# Designing an antibody against a MazG family protein

How does an antibody grip a surface that is greasy in one place and charged in the next? This site on a MazG family protein combines hydrophobic helix faces, a glycine-containing loop that offers mostly backbone, and a helix where acidic and basic side chains sit close together.

The target sequence is: MGTMDKIIKLSMENEKSLEQIALKMSEEVGEVSQALLSHLKASGSEYKKLGAEDVIEECVDVMIVAYSLIFKLGGNNSDIHRLTREKVDKWEEKVRG

The starting binder is an antibody Fv: VH: EVQLQQSGAELVKPGSSVKISCKTSGDGFTNSFINWVKQSHGKSLEWIGNIFPLMGVTRYNQKFKGKATLTVDKSSSTAYIQLNSLTSEDSAVYYCARSDYPVSEDGIGGFEYWGQGTTLTVSS VL: DIVMTQSPASLSASVGDTVTITCRASEFIDNALTWYQQKQGGSPQLLVYAASNLADAVPSRFSGSGSGTQFSLKINRLQPEDFGTYYCQHVSGLLSAFGGGTKLEIK

Predicted structure:
């Protein structure tokens, strides 16, 4: 069972409402901001390396919660792939235009 | 065994509304999509939309927004399509079809279970 | 929106022939492509899901192939019961689109 399949299964077993998942996502976005601000205030290059990884981990938390909301709304991997391609194509168009 | 039983044929006047039912039997109603498909005489299949009963979320083909309203009654495992402001162009066979929510990427499935179809005739 | 273009629109063939029906998606849909058979007077019946997986009880003379945007359904050694209309479909959680259909008629 792949990692995405585990996220799907856990999301469907989770009793949280759509609203609760959205609030959790807002919380995780806040954790990204807090981690980044703390990282930028840190002194020393070694601390900076470890702090960057902490920020990345918080971003992964945001991504997992976002996937959970998508799956609870009835989306699947085909939807994610299609929409990601559409959004990236639009982004490329703006950069090159 | 999953079976989908639709309500009977309808003959209605232009401008009216109709509600077609799709009663399902078997397990898994809340964890599946109930899809609605239109087939005009001698023409292709058109997807109208679906409803995901677990969360009550609906999706519509843009062509059918304002024309169709999808609902479910979880207690009776019954899905409904309401069609409004009927015209002769709405005359068709309407199908409900169940697609299961995949629990893995390899389980992307189609509409495995179909109702028998409900013929709607709109005439004056 | 995703448009599914199916060809040919109609096809005449004899019992014993091998035929191929094609389906093209307007966008990449990975392997999210389904094939149905509809006989006159009946509901569509699932033949192939996820581009290449045969549904239960479907004879092995049917095969699906393709990924991305180009897909095919192949029917070997046509039998009398294989005549009817075939549809491809992209299906996801959020949307579905059918091809225009291919009517397979006895020659």

All structures and binding effects here are computed estimates that have not been tested by experiment. H: and L: mark the antibody's heavy and light chains, and target residues have no prefix. Numbering runs sequentially along each chain and follows no antibody scheme.

In the starting model, H:F33, H:F52 and H:Y101 gather around G74, while H:M55 rests against L18 and K72. The light chain covers D79, H81, R82 and R85. Each candidate is made from, and compared with, the current lead, which at first is this starting design.

1. What is the expected affinity change for L:H90R with L:S92A? A decrease. In the current lead, L:H90 only grazes S78, while L:S92 hydrogen-bonds to D79. Alanine lacks serine's hydroxyl, and arginine adds bulk and charge, so either could be responsible. The candidate has no reliable modelled pose to help decide.

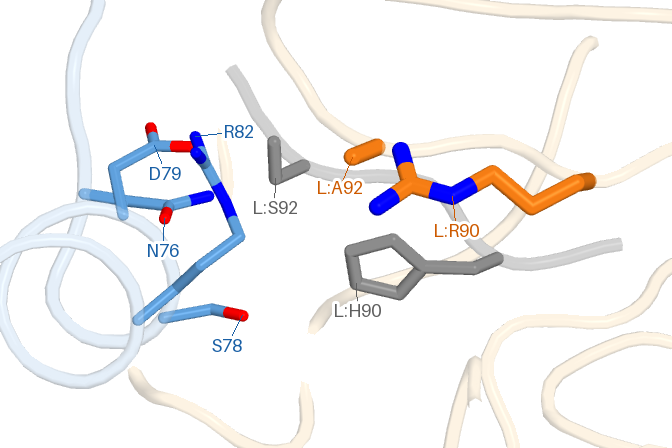
L:S92A and L:H90R are shown near N76, S78, D79 and R82, with old side chains in gray, new ones in orange and target residues in blue. Only one of the repeated predictions is pictured each time, with dashes for its possible hydrogen bonds; the text counts only contacts that most of the models share.

2. Would H:P102I with L:L95I make the binder better? Probably not; predicted binding is worse. H:P102 lightly brushes I8 and N76, and L:L95 lies against R82. Losing proline may loosen CDR-H3, and isoleucine's branching may fit poorly beside R82, but the new contacts are uncertain.

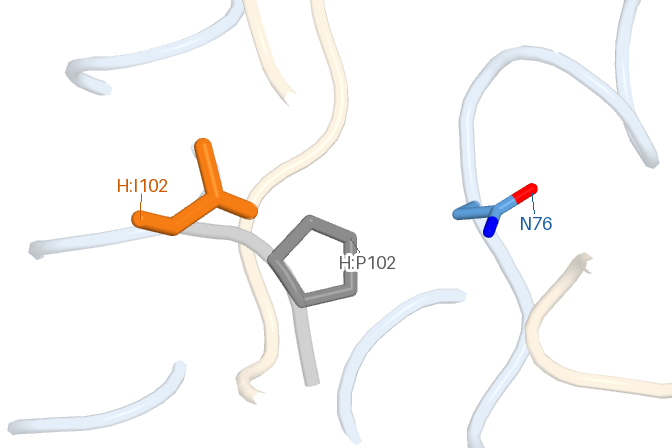
H:P102I is shown beside target N76.

3. If H:V103M were the only difference from the current lead, would binding remain the same? No, it is predicted to increase. Valine hardly reaches D5, whereas methionine settles against I8, K9 and M12. Its longer, flexible side chain probably covers nonpolar helix surface that valine leaves exposed. H:V57 also gains contact with L73, and this candidate becomes the current lead.

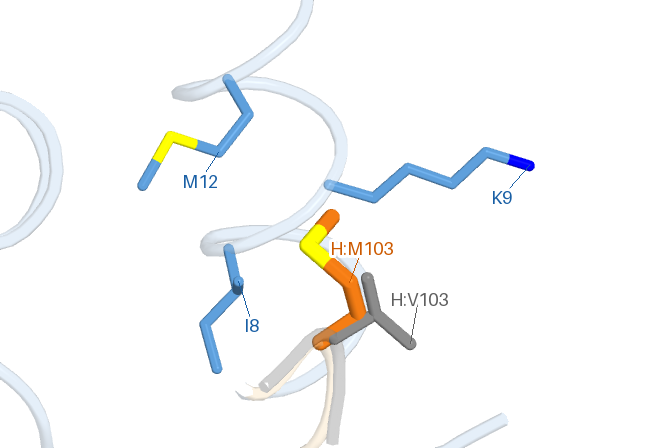
H:V103M is shown with target I8, K9 and M12.

4. Will the target be bound less tightly after L:D30N? No, about equally tightly in the model. The aspartate hydrogen-bonds to H81 and rests against it, while asparagine makes no lasting contact. That interaction seems worth little, perhaps because water is a comparable partner. The current lead stays.

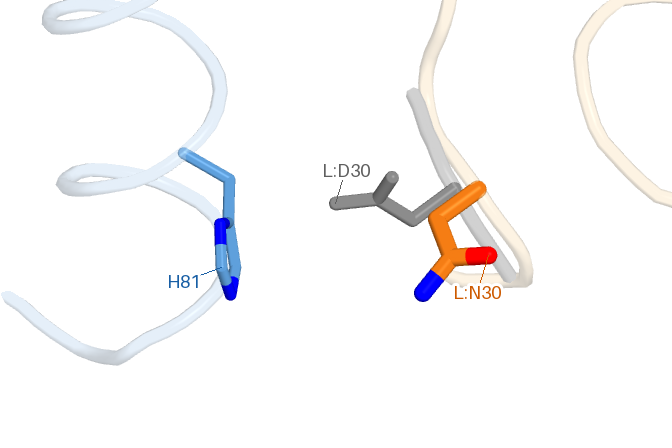
L:D30N is shown near target H81.

5. Would swapping the current lead for the H:F33L and L:L94Y candidate improve our hit? No, a large setback is predicted. H:F33 covers G74, and L:L94 touches G75 and D79, with a backbone hydrogen bond to the latter. Both substitutions reshape the fit around the glycine loop, and the antibody can no longer be placed with confidence.

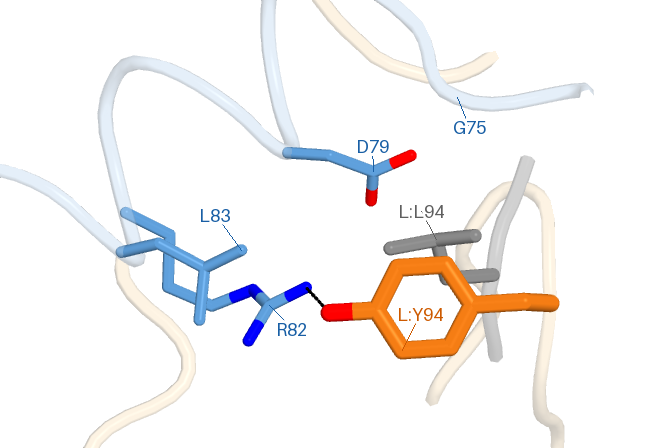
L:L94Y is shown with target G75, D79, R82 and L83.

6. What affinity change is expected from H:P53A with H:S99T? None to speak of. Neither position holds onto the target before or after. Elsewhere, H:F52 picks up K72 and L73, while H:M103 loses K9 and L:L94 loses its backbone bond to D79. These shifts may cancel, and the pair is not kept.

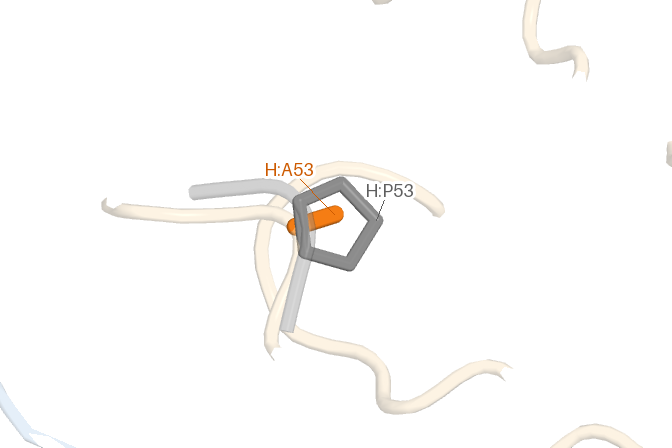
H:P53A is shown with no target residue close enough to draw.

7. Would H:M103A with L:L95S make a better binder? Probably not; it looks far worse in the prediction. Alanine is too short to replace methionine across I8, K9 and M12, and serine lacks the hydrocarbon that leucine lays against R82. Lost packing is a plausible cause, though no dependable pose emerges to confirm it.

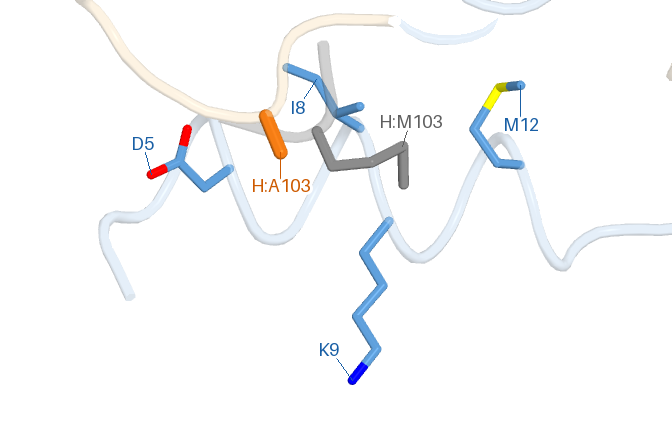
H:M103A is shown with target D5, I8, K9 and M12.

8. If H:F33K and L:D30R were the only differences, would binding remain the same? No, it is expected to decrease. A flexible, charged chain replaces the ring over G74, and the residue facing H81 reverses its charge. The resulting binding geometry is unclear, and the two effects cannot be separated.

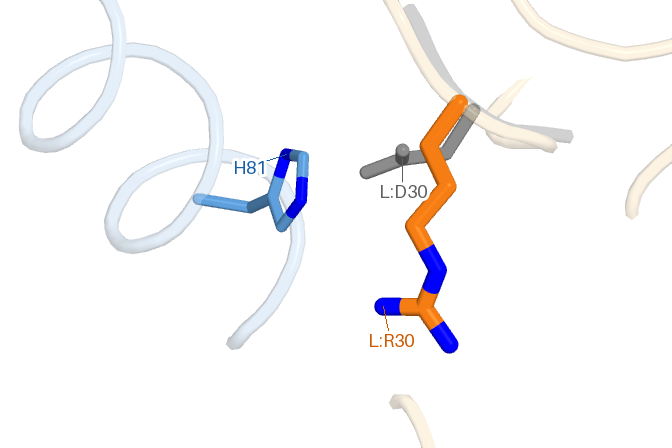
L:D30R is shown beside target H81.

9. Will the target be bound less tightly after H:M55K with L:D30R? Yes, less tightly, according to the prediction. Alongside the same charge reversal near H81, lysine replaces the methionine that touches L18 and K72. A positive charge may be unwelcome beside a leucine and another lysine, but without a trustworthy pose that remains a guess.

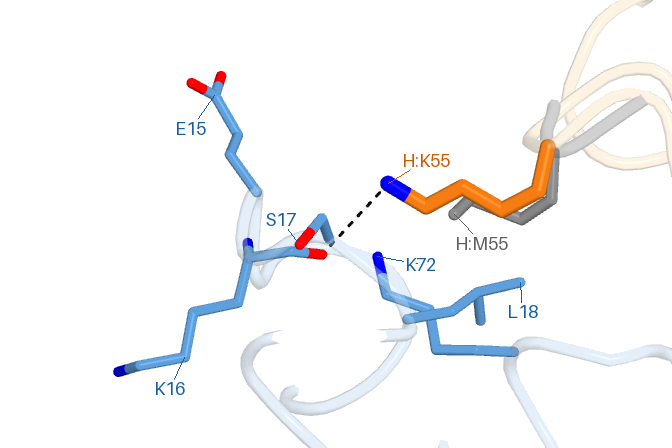
H:M55K is shown with target E15, K16, S17, L18 and K72.

10. Would adopting H:F33L alone improve our hit? No, it is a large computed setback, with no convincing pose. Glycine has no side chain, so G74 exposes backbone that a flat ring can probably cover better than branched leucine can. This substitution could account for candidate 5 without any help from L:L94Y.

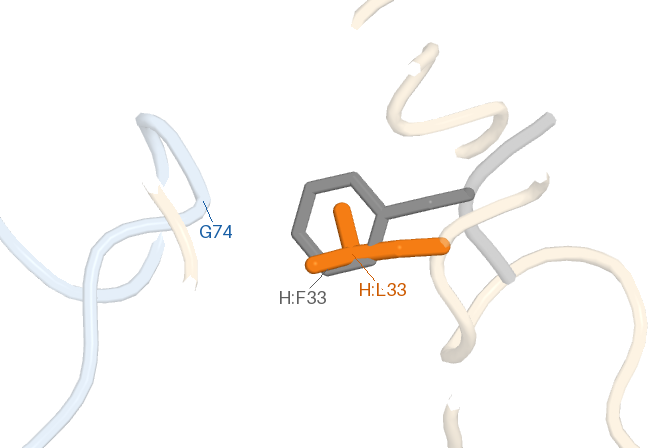
H:F33L is shown next to target G74.

11. What is the expected affinity change for L:L94I? Essentially none. Isoleucine stays against D79 but gives up the G75 contact and the backbone hydrogen bond. The position apparently tolerates another aliphatic side chain of the same size, and the current lead keeps leucine.

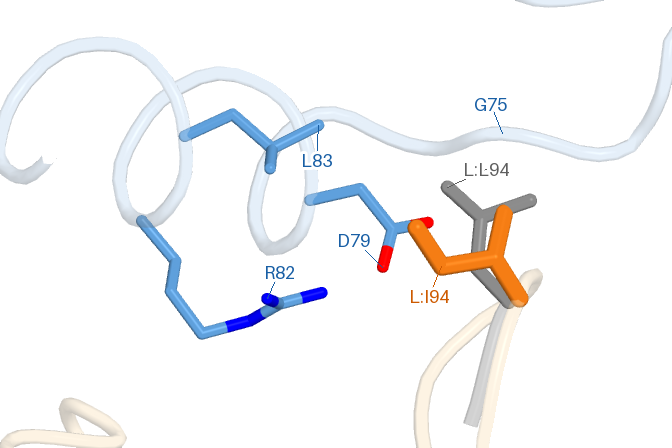
L:L94I is shown among target G75, D79, R82 and L83.

12. Would H:N31L with L:D30R make the binder better? Probably, yes: predicted binding improves. H:N31 has no stable partner, whereas leucine reaches M12, plausibly extending the hydrophobic interface. L:R30 touches and hydrogen-bonds to H81, as aspartate does. Neither substitution can take sole credit, but arginine is evidently tolerable, which casts suspicion on the lysines in candidates 8 and 9. Both substitutions join the current lead.

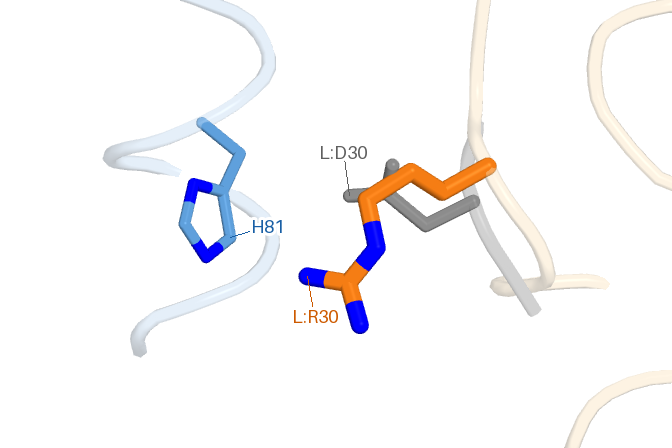
L:D30R is shown with target H81.

13. If H:E105Y were the only difference, would binding remain the same? No, an increase is predicted. Glutamate touches M4 and makes a backbone hydrogen bond to D5, but also brings its negative charge close to that aspartate. Tyrosine keeps both contacts, spreads across I8, F71, N77 and I80, and hydrogen-bonds to N77. Less repulsion and more buried surface likely outweigh the loss of contact between H:P102 and N76. This becomes the current lead.

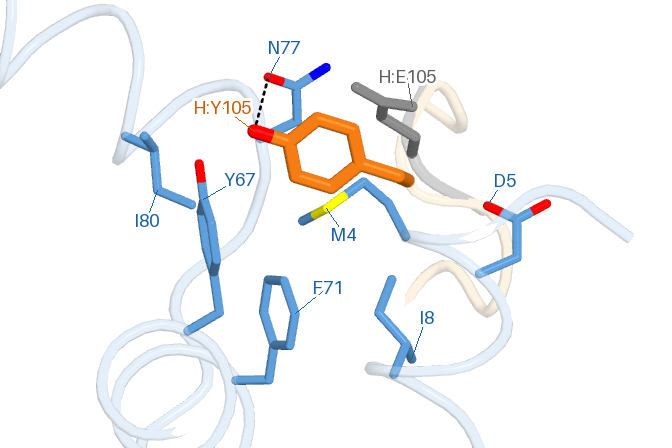
H:E105Y is shown with target M4, D5, I8, Y67, F71, N77 and I80.

14. Will the target be bound less tightly after H:F52I with H:Y101S? Yes, far less tightly by the model's estimate. H:F52 lies against L73 and G74, while H:Y101 spans M12, F71 and G74 through N76 and hydrogen-bonds to the G75 backbone. Removing both rings probably dismantles the grip on the loop, and no reliable complex emerges.

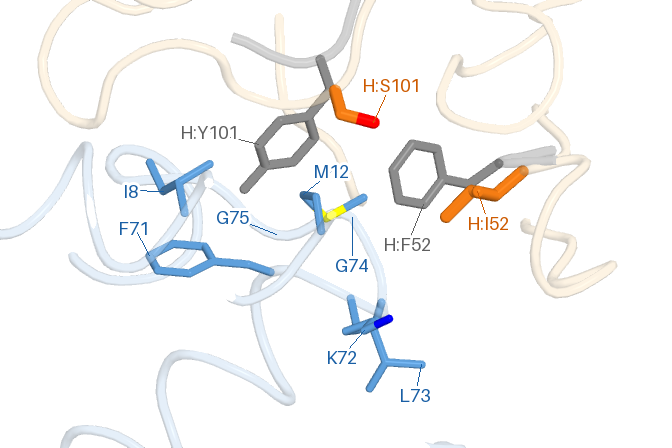
H:Y101S and H:F52I are shown with target I8, M12 and F71 through G75.

15. Would swapping the current lead for the L:R30K candidate improve our hit? No, it is predicted to be a lateral change. Arginine leans on H81, while lysine finds no consistent partner. As with asparagine here, losing H81 seems to cost little. Arginine stays.

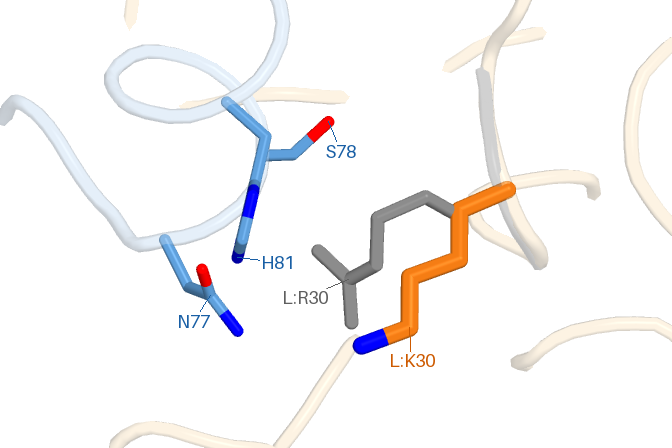
L:R30K is shown near target N77, S78 and H81.

16. What is the expected affinity change for H:Y101D? A large decrease. Tyrosine bridges M12, F71 and the glycine loop, and bonds to the G75 backbone. Aspartate is probably too short for that role and costly to bury, and its contacts cannot be modelled confidently. Together with candidate 14, this marks the tyrosine as a likely anchor.

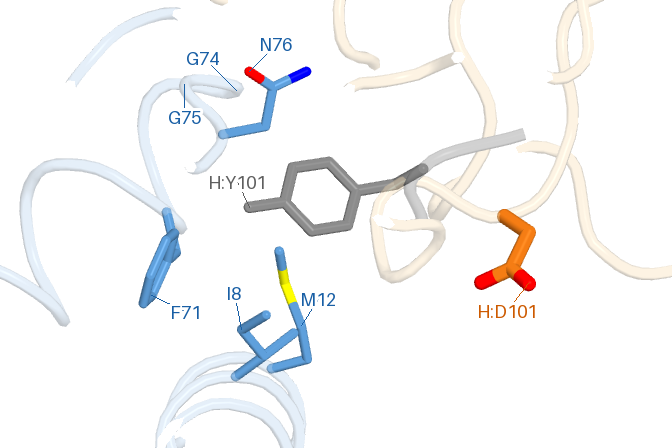
H:Y101D is shown with target I8, M12, F71, G74, G75 and N76.

17. Would H:F33S with L:L94Y make the binder better? Probably not; predicted binding is much worse. Serine removes the ring over G74, while tyrosine may crowd the space that leucine fills beside G75 and D79. The pose is uncertain, and because L:L94Y again accompanies a substitution at H:F33, its own effect is unknown.

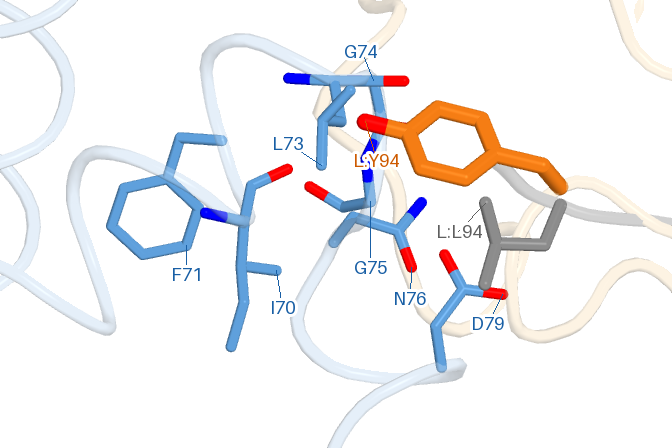
L:L94Y is laid onto the earlier design's pose, with target I70, F71, L73 through N76, and D79.

18. If H:F33H and L:F28E were the only differences, would binding remain the same? No, it is computed to increase. Histidine keeps a flat ring against G74 and adds a hydrogen bond to its backbone. L:F28E trades packing against R85 for a backbone hydrogen bond, and neighboring L:E27 gains a salt bridge to that arginine. H:F52 also gains K72, while H:M103 loses M12. Better polar pairing may explain the result, though neither substitution is isolated. Both are kept.

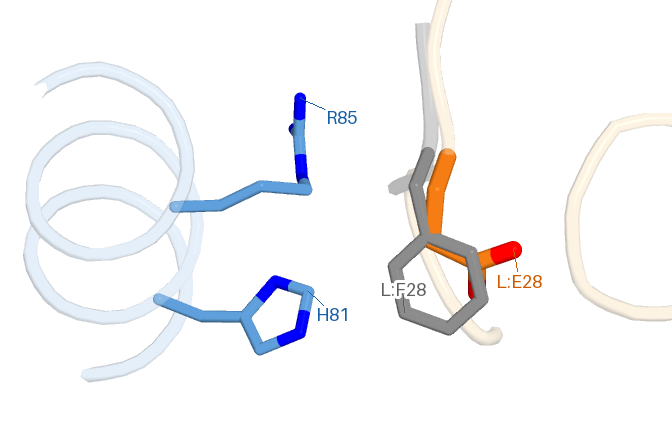
L:F28E is shown with target H81 and R85.

Candidate 18 is the best design overall, with a confidently modelled interface and far better predicted binding than the start. It carries H:N31L, H:F33H, H:V103M, H:E105Y, L:F28E and L:D30R.

Its sequence is: VH: EVQLQQSGAELVKPGSSVKISCKTSGDGFTLSHINWVKQSHGKSLEWIGNIFPLMGVTRYNQKFKGKATLTVDKSSSTAYIQLNSLTSEDSAVYYCARSDYPMSYDGIGGFEYWGQGTTLTVSS VL: DIVMTQSPASLSASVGDTVTITCRASEEIRNALTWYQQKQGGSPQLLVYAASNLADAVPSRFSGSGSGTQFSLKINRLQPEDFGTYYCQHVSGLLSAFGGGTKLEIK

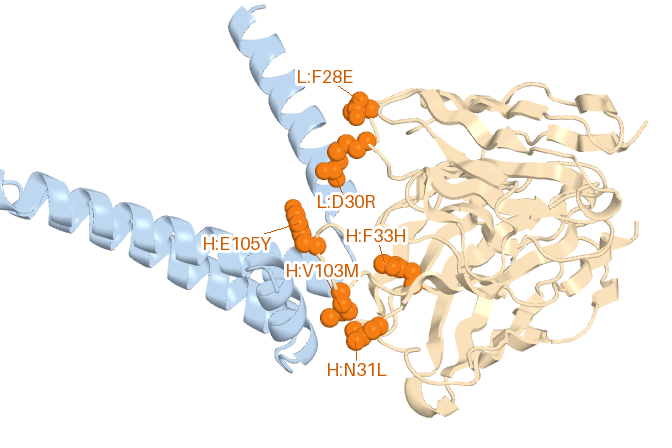
The whole final complex is shown with the target in pale blue, the binder in pale orange and side chains that differ from the start as orange spheres.

So what does this target want from a binder? Around the G74 and G75 loop, the predictions favor flat rings: tyrosine at H:101 and phenylalanine or histidine at H:33, with H:F52 alongside. On the hydrophobic helix faces they favor reach and bulk, most clearly methionine at H:103 and tyrosine at H:105. H:L31 and H:M55 fit that pattern, although their evidence comes from paired substitutions.

Along the charged helix, the favored design offers hydrogen bonds to D79 from L:S92 and through backbone contacts at L:G93 and L:L94, sets L:L95 against R82, and pairs L:E27 with R85. Leucine and isoleucine both suit L:94, and L:30 accepts varied polar side chains.

The predictions argue most strongly against giving up the rings at H:33 and H:101. More tentatively, they discourage shortening H:103, placing a positive charge at H:55, or leaving an acidic side chain at H:105 beside D5.